# Substitutions in an antibody Fv against a glyoxalase-family protein

A phenylalanine on a loop of the target offered the starting antibody two things: a ring to pack against and a backbone to hydrogen-bond with. The target was a glyoxalase/bleomycin resistance/dioxygenase family protein from Gammaproteobacteria.

Target: MDIQNQGIILNVFNFDKCVSFYKTVFNLPEMFTKIDGDFKLTCLEFGSSYLMLETGGVASESEKDISQNPTILRFNVASIQKALEHICKFDSNAKIIENDWGSIIRVIDPDGNPISIRDNSGFQRQMKI

Starting Fv: VH: QVQLVQSGAEVKKPGASVKVSCKASGYTRTSNDIHWVRQAPGQGLEWVGWIWMNYRLAFYAQKFRGRVTMTRDTSISTAYMELSRLRSDDTAVYYCARDYVTAKRVTDAFDPWGRGTLVTVSS VL: QAVLTQPPSVSGAPGQRVTISCTGSSSDIGDGYSVHWYQQLPGTAPKLLIYENNKRPSGVPDRFSGSKSGTSASLAITGLQAEDEADYYCQSFVYSLTASVFGGGTQLTVL

Modelled complex:
């Protein structure tokens, strides 16, 4: 099997808001949108991959736990501190969580899906020997 | 069952600011944004912007950028729209509206609507 | 800016069928994008009449119907009644702008 590309499909309840959230908060450019009756999808650039948002998901009143959504979207960033400054414009409760292996910021999308922002330098150190 | 209650009519002079409120019961993570739409006398509907109650995020029509600010107070389930540097052509009824939600999704249609707030700008 | 174009007025006699058009572009009401319709009676707030091209909310009579083809949408009213005399607006969400847009409105007169 010759894999030529990869991506994530995220099924969403609030399609317009989720698309707008990822485009605005994470600055993901739109590749294309397809709408076919009740079915909608928007494909966003996601580094060298793609993030495809599709209708048909569910939302939660609080952050989804692992039994509701076992997947966490991860964004590696050059500066975790600059990411915090940016995220705090939208979510005043955002904070850096320090771990042995690196630093993260947790964010929740409009459906309650968890997102993790990570310092890329910590990830690169983790990959060494 | 859910009603949007807007603040009362306002009379303002050119150059002033106005702040209109819209209170709704039952804001939730998934049903919590408010759209603002205005209608000048004898004119059509004009979308002003929308604000998300669970984020400090608002999106404005290009025409209003730099003059409109949308805020919220989640403790009293209230959204606000403030329009600054008022002109006579800002005289309009200002409506708030919520997204129409079905069992399966949030649509991009509007239901319900508030009754509107008349803002009159005159010298 | 995105613009949805409606005729400024239409008229019909009681019992007749009228249609109201809403025309845009591929970037606002093109293939697959949803169009919504509102009725505004004199002195009142708009009321959702049709959503997602052709669906009726509970309480809207089936003599109101919607359709969409290409960059054009249409609201049809059959069995026209005096209380249908109102202004009608189409609306869509423009993803590239993160903004909703309304048509200019159509005044329906019942003769």
């Amino acid at each position: 099997m010759d894999i030529q590309n990869q991506g994530i499909i995220l099924n969403v309840f609030n399609f317009d808001k989720c698309v707008s959230f990822y485009k605005t908060v994470f600055n993901l450019p739109e590749m294309f949108t397809k709408i076919d009756g009740d079915f909608k999808l928007t494909c966003l650039e996601f580094g060298s991959s793609y993030l495809m948002l599709e209708t048909g998901g569910v939302a939660s009143e609080s952050e989804k736990d692992i039994s509701q959504n076992p997947t966490i979207l991860r964004f590696n960033v050059a500066s975790i501190q600059k990411a915090l400054e940016h995220i705090c414009k939208f979510d005043s409760n955002a904070k850096i969580i320090e771990n042995d292996w690196g630093s993260i910021i947790r964010v929740i999308d409009p459906d309650g899906n968890p997102i993790s922002i990570r310092d890329n330098s910590g990830f690169q150190r983790q990959m060494k020997i | 069952q859910v009603q949007l209650v807007q603040s009362g009519a306002e009379v303002k002079k050119p150059g002033a600011s106005v702040k209109v409120s819209c209170k709704a019961s039952g804001y939730t993570r998934t049903s919590n944004d408010i759209h603002w739409v205005r209608q000048a006398p004898g004119q059509g509907l004009e979308w002003v912007g929308w604000i998300w109650m669970n984020y400090r995020l608002a999106f404005y029509a290009q025409k209003f950028r730099g003059r409109v600010t949308m805020t919220r107070d989640t403790s009293i389930s209230t959204a606000y729209m403030e329009l600054s540097r008022l002109r006579s052509d800002d005289t309009a009824v200002y409506y708030c509206a919520r997204d129409y939600v079905t069992a399966k999704r949030v649509t991009d249609a509007f239901d319900p609507w508030g009754r509107g707030t008349l803002v009159t700008v005159s010298s | 800016q995105a613009v949805l174009t409606q005729p400024p007025s239409v008229s019909g006699a009681p019992g007749q069928r009228v249609t109201i058009s809403c025309t845009g572009s591929s970037s606002d009401i093109g293939d697959g994008y949803s169009v919504h319709w509102y009725q505004q009676l004199p002195g009142t707030a708009p009321k959702l009449l049709i959503y997602e091209n052709n669906k009726r909310p509970s309480g809207v009579p089936d003599r109101f119907s919607g359709s969409k083809s290409g960059t054009s949408a249409s609201l049809a009213i059959t069995g026209l009644q005096a209380e249908d005399e109102a202004d009608y607006y189409c609306q869509s969400f423009v993803y590239s702008l993160t903004a909703s847009v309304f048509g200019g409105g159509t005044q329906l007169t019942v003769l």

All structures and effects on binding came from computational prediction, and none was measured. Numbering is sequential along each chain. Antibody residues carry VH or VL, and unprefixed residues belong to the target.

Round 1. VH T30R and VL G32E changed a CDR-H1 threonine resting on A59 and a CDR-L1 glycine grazing I35. Predicted affinity decreased. No reliable pose emerged, so the contacts could not show which long, charged side chain was responsible.

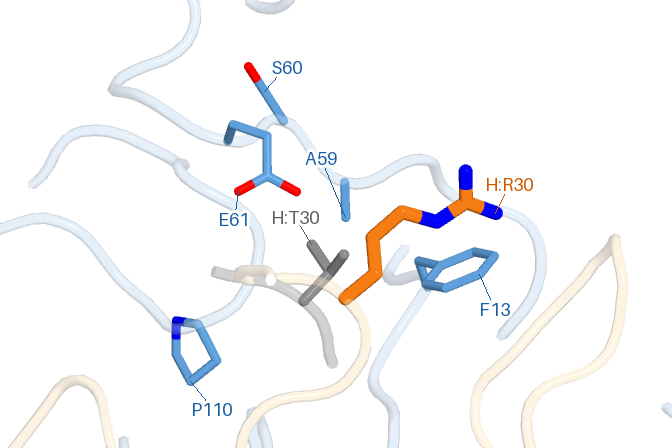
VH T30R near target F13, A59 and E61, with the old side chain gray, the new one orange and target residues blue. Throughout, dashed lines are the polar contacts of just the one model drawn; the text follows the consensus of the predictions, so the two can differ.

Round 2. VL G32D/T98S revisited that glycine and changed a CDR-L3 threonine that brushed S20. The modelled interface improved, and this became the parent sequence. VL D32 packed against K34 and I35, while VL S98 hydrogen-bonded to S20. Either short polar side chain may have helped by firming up a marginal contact.

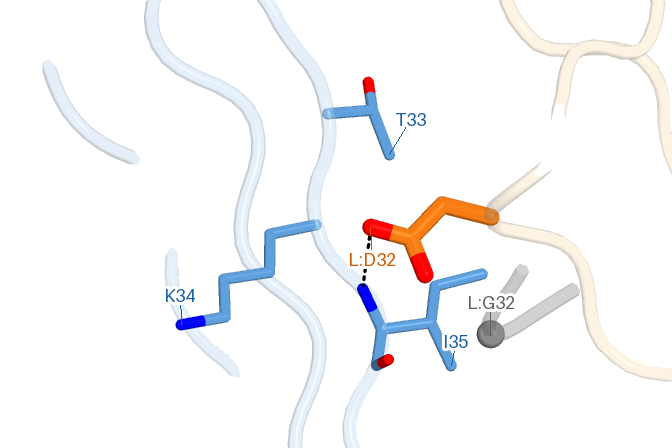
VL G32D beside target T33, K34 and I35.

Round 3. VL F93W/Y95R altered two CDR-L3 rings lying against D16. The tyrosine also touched F15 and T33 and hydrogen-bonded to D16, K40 and, through its backbone, K23. Computed binding went down sharply, leaving no dependable pose. Arginine may have been unwelcome near the positive K40, or tryptophan too bulky.

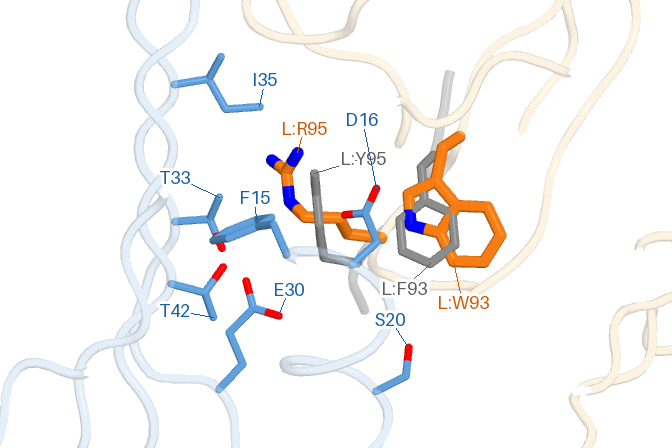
VL F93W/Y95R with target F15, D16, T33 and I35.

Round 4. VH R56Q/T107V replaced a CDR-H2 arginine, which packed against F90 and bonded to it backbone to backbone, and a CDR-H3 threonine just reaching D16. The variant ranked far lower and could not be placed reliably. Glutamine can make the same backbone bond, so that bond alone did not explain the result.

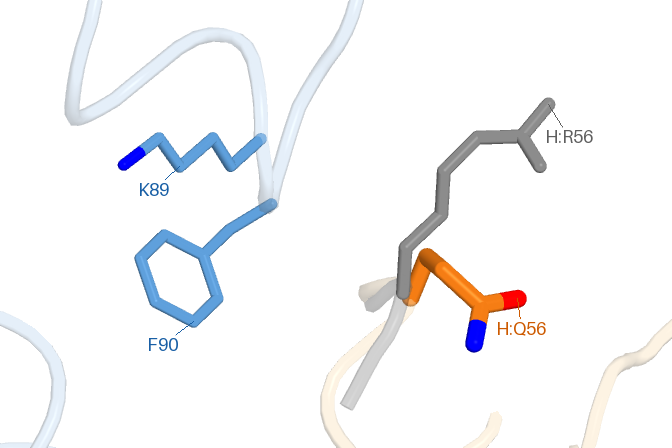
VH R56Q beside target K89 and F90.

Round 5. VH K104F/V106N came with VL F93D. In CDR-H3, the lysine skimmed F13 and G57, while the valine lay against F13 and N14 and shared a backbone bond with F13; VL F93 covered D16. A large predicted loss followed, with no trustworthy pose. Placing an aspartate beside D16 was one plausible cause, since like charges repel.

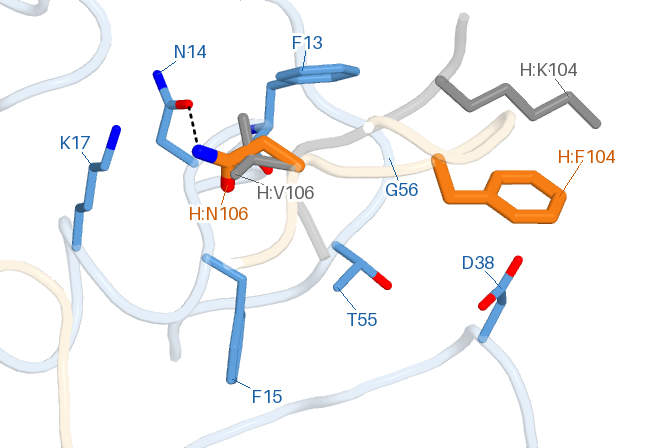
VH K104F/V106N near target F13, N14 and D38.

Round 6. VH W52Y/F59S and VL Y95R changed three aromatics: the CDR-H2 tryptophan against K17, S20 and F21, the phenylalanine against T24, and the tyrosine bonded to D16 and K40. The modelled interface deteriorated greatly. The pose was uncertain, but removing two rings and shrinking another probably sacrificed too much packing.

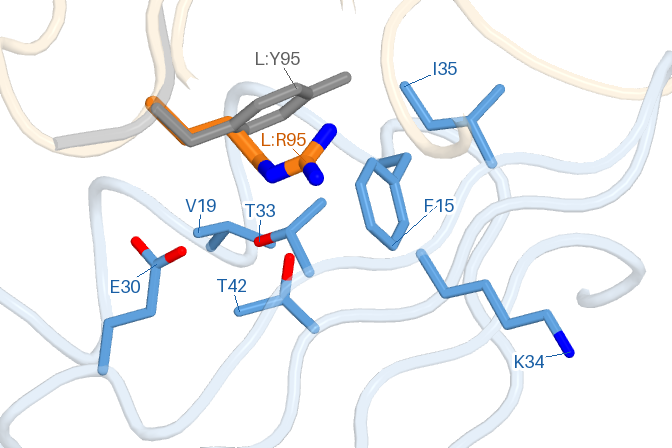
Overlay of VL Y95R near target F15, T33 and I35.

Round 7. VH T28N/T30Q/W50S replaced residues resting on E61, A59 and D16, respectively. Predicted affinity decreased steeply, and no clear binding mode remained. Exchanging tryptophan for serine could have left a cavity, although the two CDR-H1 substitutions may have contributed.

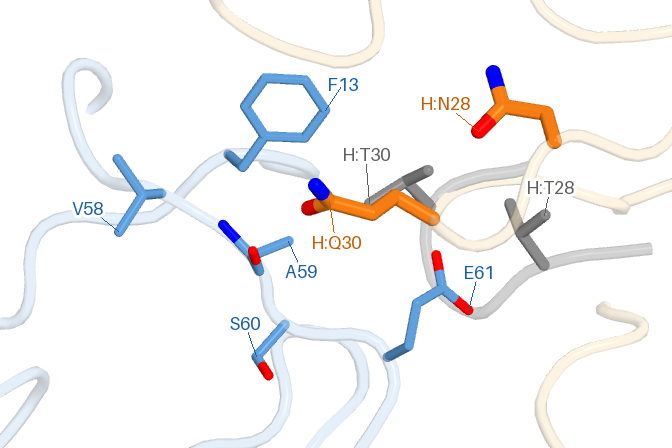
Overlay of VH T28N/T30Q near target A59, S60 and E61.

Round 8. VH T30R/F59P and VL Y33R altered contacts with A59 and T24 and a faint one with I35. This combination ranked far below the parent sequence and lacked a credible pose. Proline might have distorted the end of CDR-H2, but its effect could not be separated from those of the arginines.

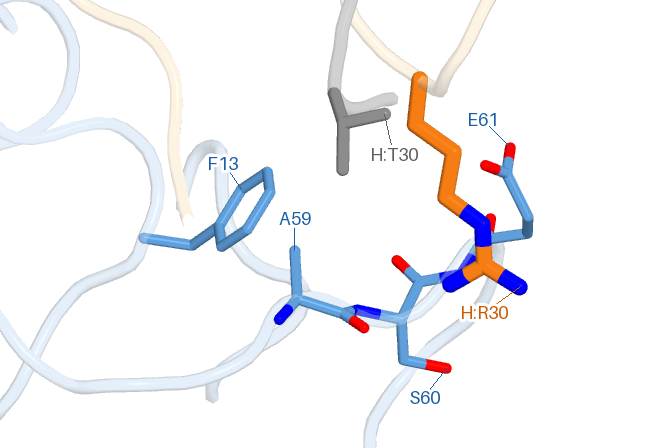
Overlay of VH T30R near target F13, A59 and E61.

Round 9. VH R56S/F59L/R105H changed the residues against F90 and T24, along with a CDR-H3 arginine salt-bridged to D38. The predicted loss was large, and the new contacts were unresolved. Histidine, shorter and mostly neutral, would probably have been a poor partner for D38, though it was only one of three suspects.

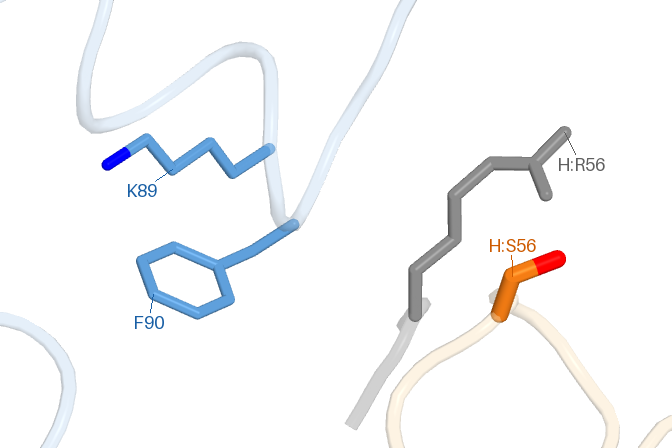
Overlay of VH R56S beside target K89 and F90.

Round 10. VH F59L/K104P replaced the ring on T24 and the lysine at the fringe of F13 and G57. Computed binding dropped heavily, without a settled pose. Leucine may have fitted the target helix less well than a flat ring, or proline may have bent CDR-H3.

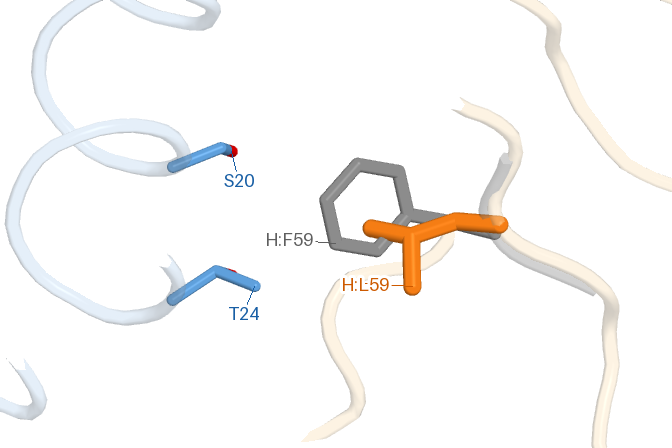
Overlay of VH F59L beside target S20 and T24.

Round 11. VH T30I/A103P/V106A changed the threonine on A59, an alanine grazing F13, and the valine on F13 and N14. The variant ranked higher and became the parent sequence. VH A106 kept the valine's packing and backbone bond, while VH I30 only brushed E61 and VH P103 only brushed F13. Elsewhere, VH W50 gained packing with K17 and VH R56 with K89. The benefit may therefore have come from a subtle reseating of the loops, with no single substitution identifiable as the cause.

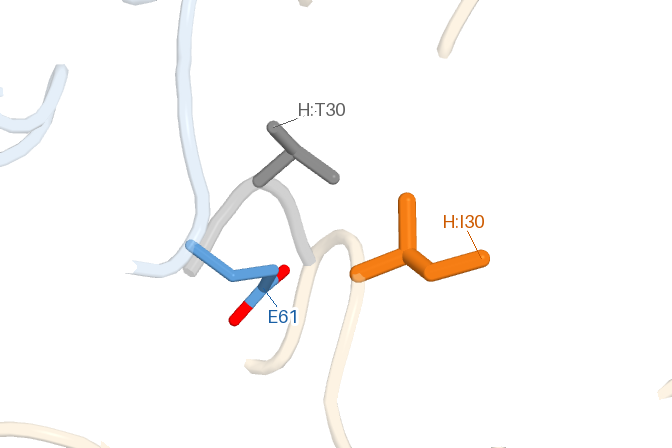
Overlay of VH T30I beside target E61.

Round 12. VH R56S and VL S34G/S98Y replaced the arginine on K89 and F90, a serine lightly touching I35, G37 and K40, and a serine now only grazing S20. The modelled interface deteriorated. VL Y98 packed against S20 and bonded to the F21 backbone, but VH S56 and VL G34 held no steady contact. The pose shifted and VH W52 left K17 and S20, losses that apparently outweighed the new contacts.

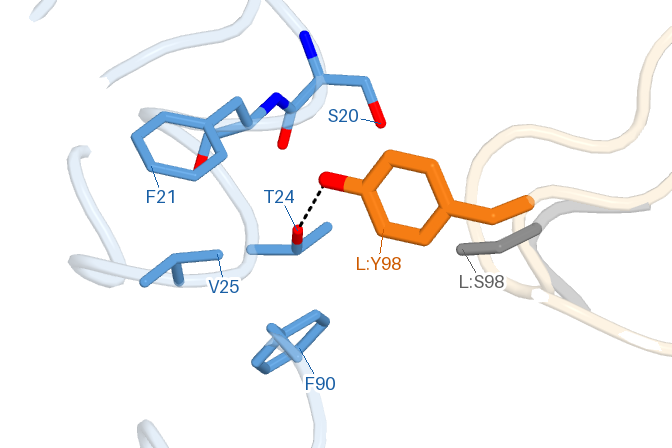
Overlay of VL S98Y near target S20, F21 and T24.

Round 13. VH W52F and VL E52D shortened the tryptophan against K17, S20, F21 and P110 and a CDR-L2 glutamate at the edge of D38. Predicted affinity increased, and both substitutions entered the parent sequence. VH F52 retained K17 and P110, while VH W50 reached S20 and VH L57 reached T24, suggesting that the smaller ring let its neighbours settle closer. The polar changes were mixed: VL D52 sat near the like-charged D38, VH D99 replaced VH D108 near D16, and VL Y95 lost its bond to D16. Neither substitution was tested alone.

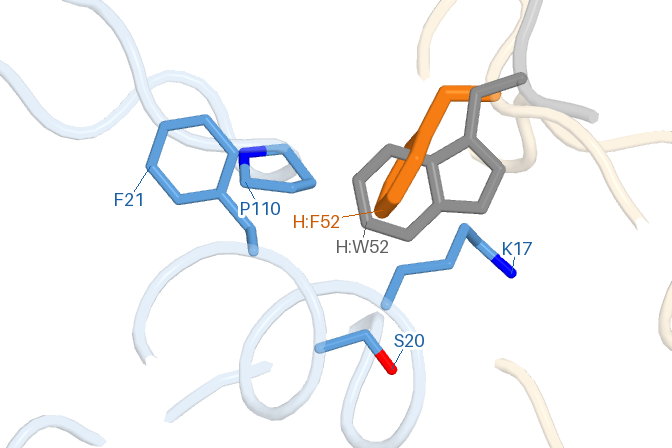
VH W52F among target K17, S20, F21 and P110.

Round 14. VH I30V and VL S96I changed an isoleucine that by now packed against F13, A59 and E61, with a backbone bond to N14, and a serine skimming K23 and E30. Computed binding was essentially unchanged. VH V30 kept the bond and lay against A59, S60 and E61, and VL I96 stayed peripheral. Either branched hydrophobic residue seemed to suit VH position 30.

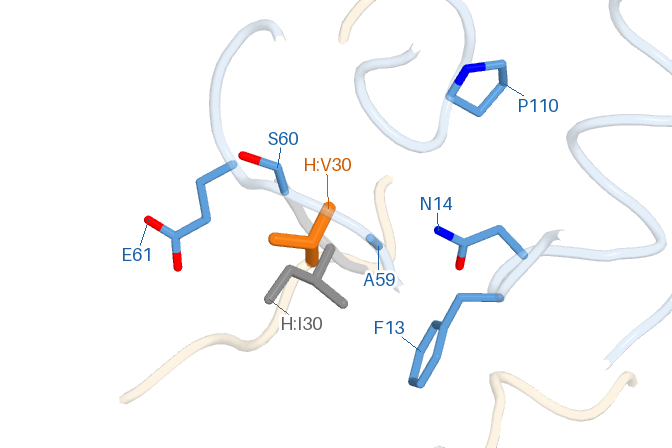
VH I30V near target F13, N14, A59 and E61.

Round 15. VH Y55M/T102M replaced a CDR-H2 tyrosine, which packed against F21 and P110 and bonded to the I108 and D109 backbones, and a threonine glancing off F13. The variant ranked about level, and the parent sequence was kept. VH M55 held only F21, VH M102 remained marginal, and VH R105 lost its packing with F13. The contacts did not explain why these losses cost so little.

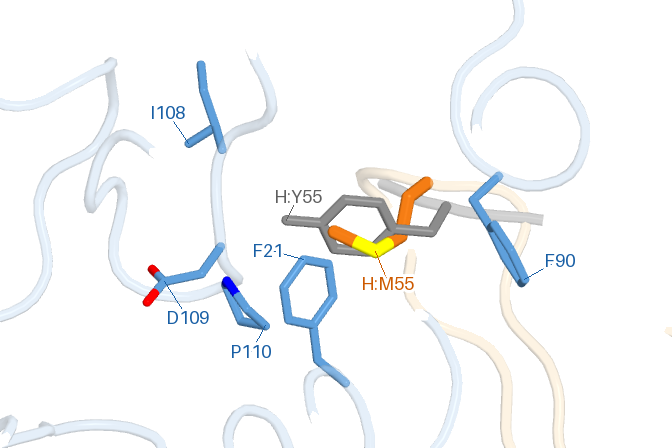
VH Y55M near target F21, I108, D109 and P110.

Round 16. VH I30T/R56P restored the original threonine in place of the isoleucine on F13, A59 and E61, and replaced an arginine now hydrogen-bonded to C88, K89, F90 and S92. Predicted affinity decreased markedly. Both new residues made only faint contacts, and the salt bridge from VH D99 to K17 disappeared. Proline lacks both a backbone NH and arginine's reach, so it was the likelier culprit, although the reversion may also have mattered.

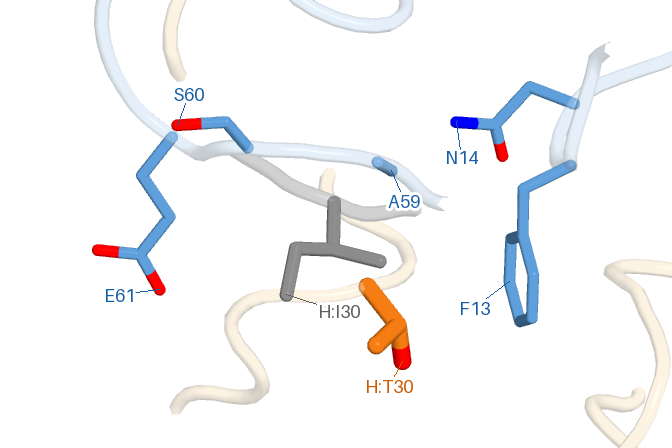
VH I30T near target F13, N14, A59 and E61.

Round 17. VH D33G and VL S34N/S98D changed a CDR-H1 aspartate salt-bridged to K17, the serine near I35, G37 and K40, and the serine again bonded to S20. The result was a large predicted loss. VL N34 gained a bond to the G37 backbone, but VH G33 scarcely reached K17, VL D98 lost the S20 bond, and VH I30 let go of F13 and N14. Removing a charge partner of K17 plausibly contributed.

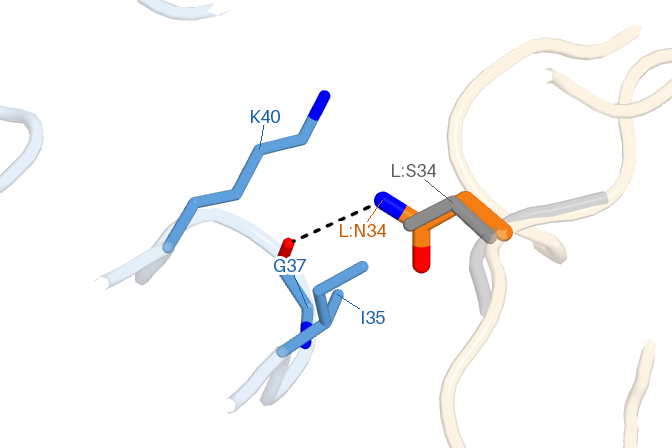
VL S34N beside target I35, G37 and K40.

The best design was the parent sequence from round 13, carrying VH T30I/W52F/A103P/V106A and VL G32D/E52D/T98S. It ranked far higher than the start, and its predicted interface was moderately confident.

Final Fv: VH: QVQLVQSGAEVKKPGASVKVSCKASGYTRISNDIHWVRQAPGQGLEWVGWIFMNYRLAFYAQKFRGRVTMTRDTSISTAYMELSRLRSDDTAVYYCARDYVTPKRATDAFDPWGRGTLVTVSS VL: QAVLTQPPSVSGAPGQRVTISCTGSSSDIGDDYSVHWYQQLPGTAPKLLIYDNNKRPSGVPDRFSGSKSGTSASLAITGLQAEDEADYYCQSFVYSLSASVFGGGTQLTVL

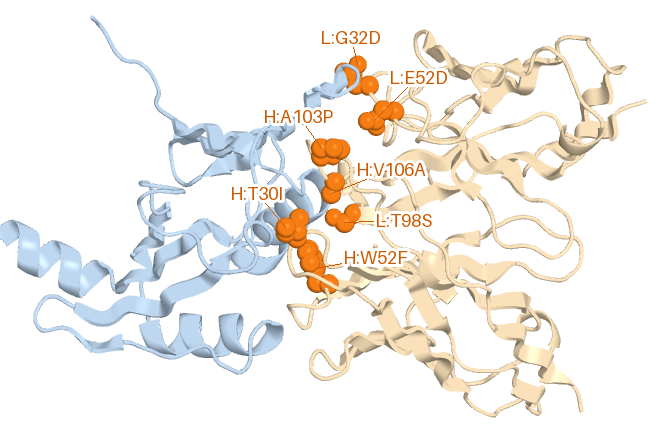
The final complex, with the target pale blue, the Fv pale orange and side chains that differ from the start as orange spheres.

The predictions favored a binder that covered the target helix from D16 to T24 with aromatic rings: VH W50, VH F52, VH F59, VL F93 and VL Y95. Complementary charges surrounded them, with VH D33 and VH D99 at K17, VH D108 at K40, and VH R105 and VL K55 at D38. Near F13, the preferred designs had isoleucine or valine at VH 30 and a small residue at VH 106 that kept the backbone bond. They also had arginine at VH 56 against the segment around F90, and short polar residues at VL 32 and VL 98. VH 55 tolerated methionine in place of tyrosine.

The predictions disfavored every variant that replaced VH R56 or VH F59, put a long polar side chain at VH 30, put arginine at VL 95, or removed the aspartate at VH 33. Because substitutions always came in groups, these preferences remain inferences about the individual positions.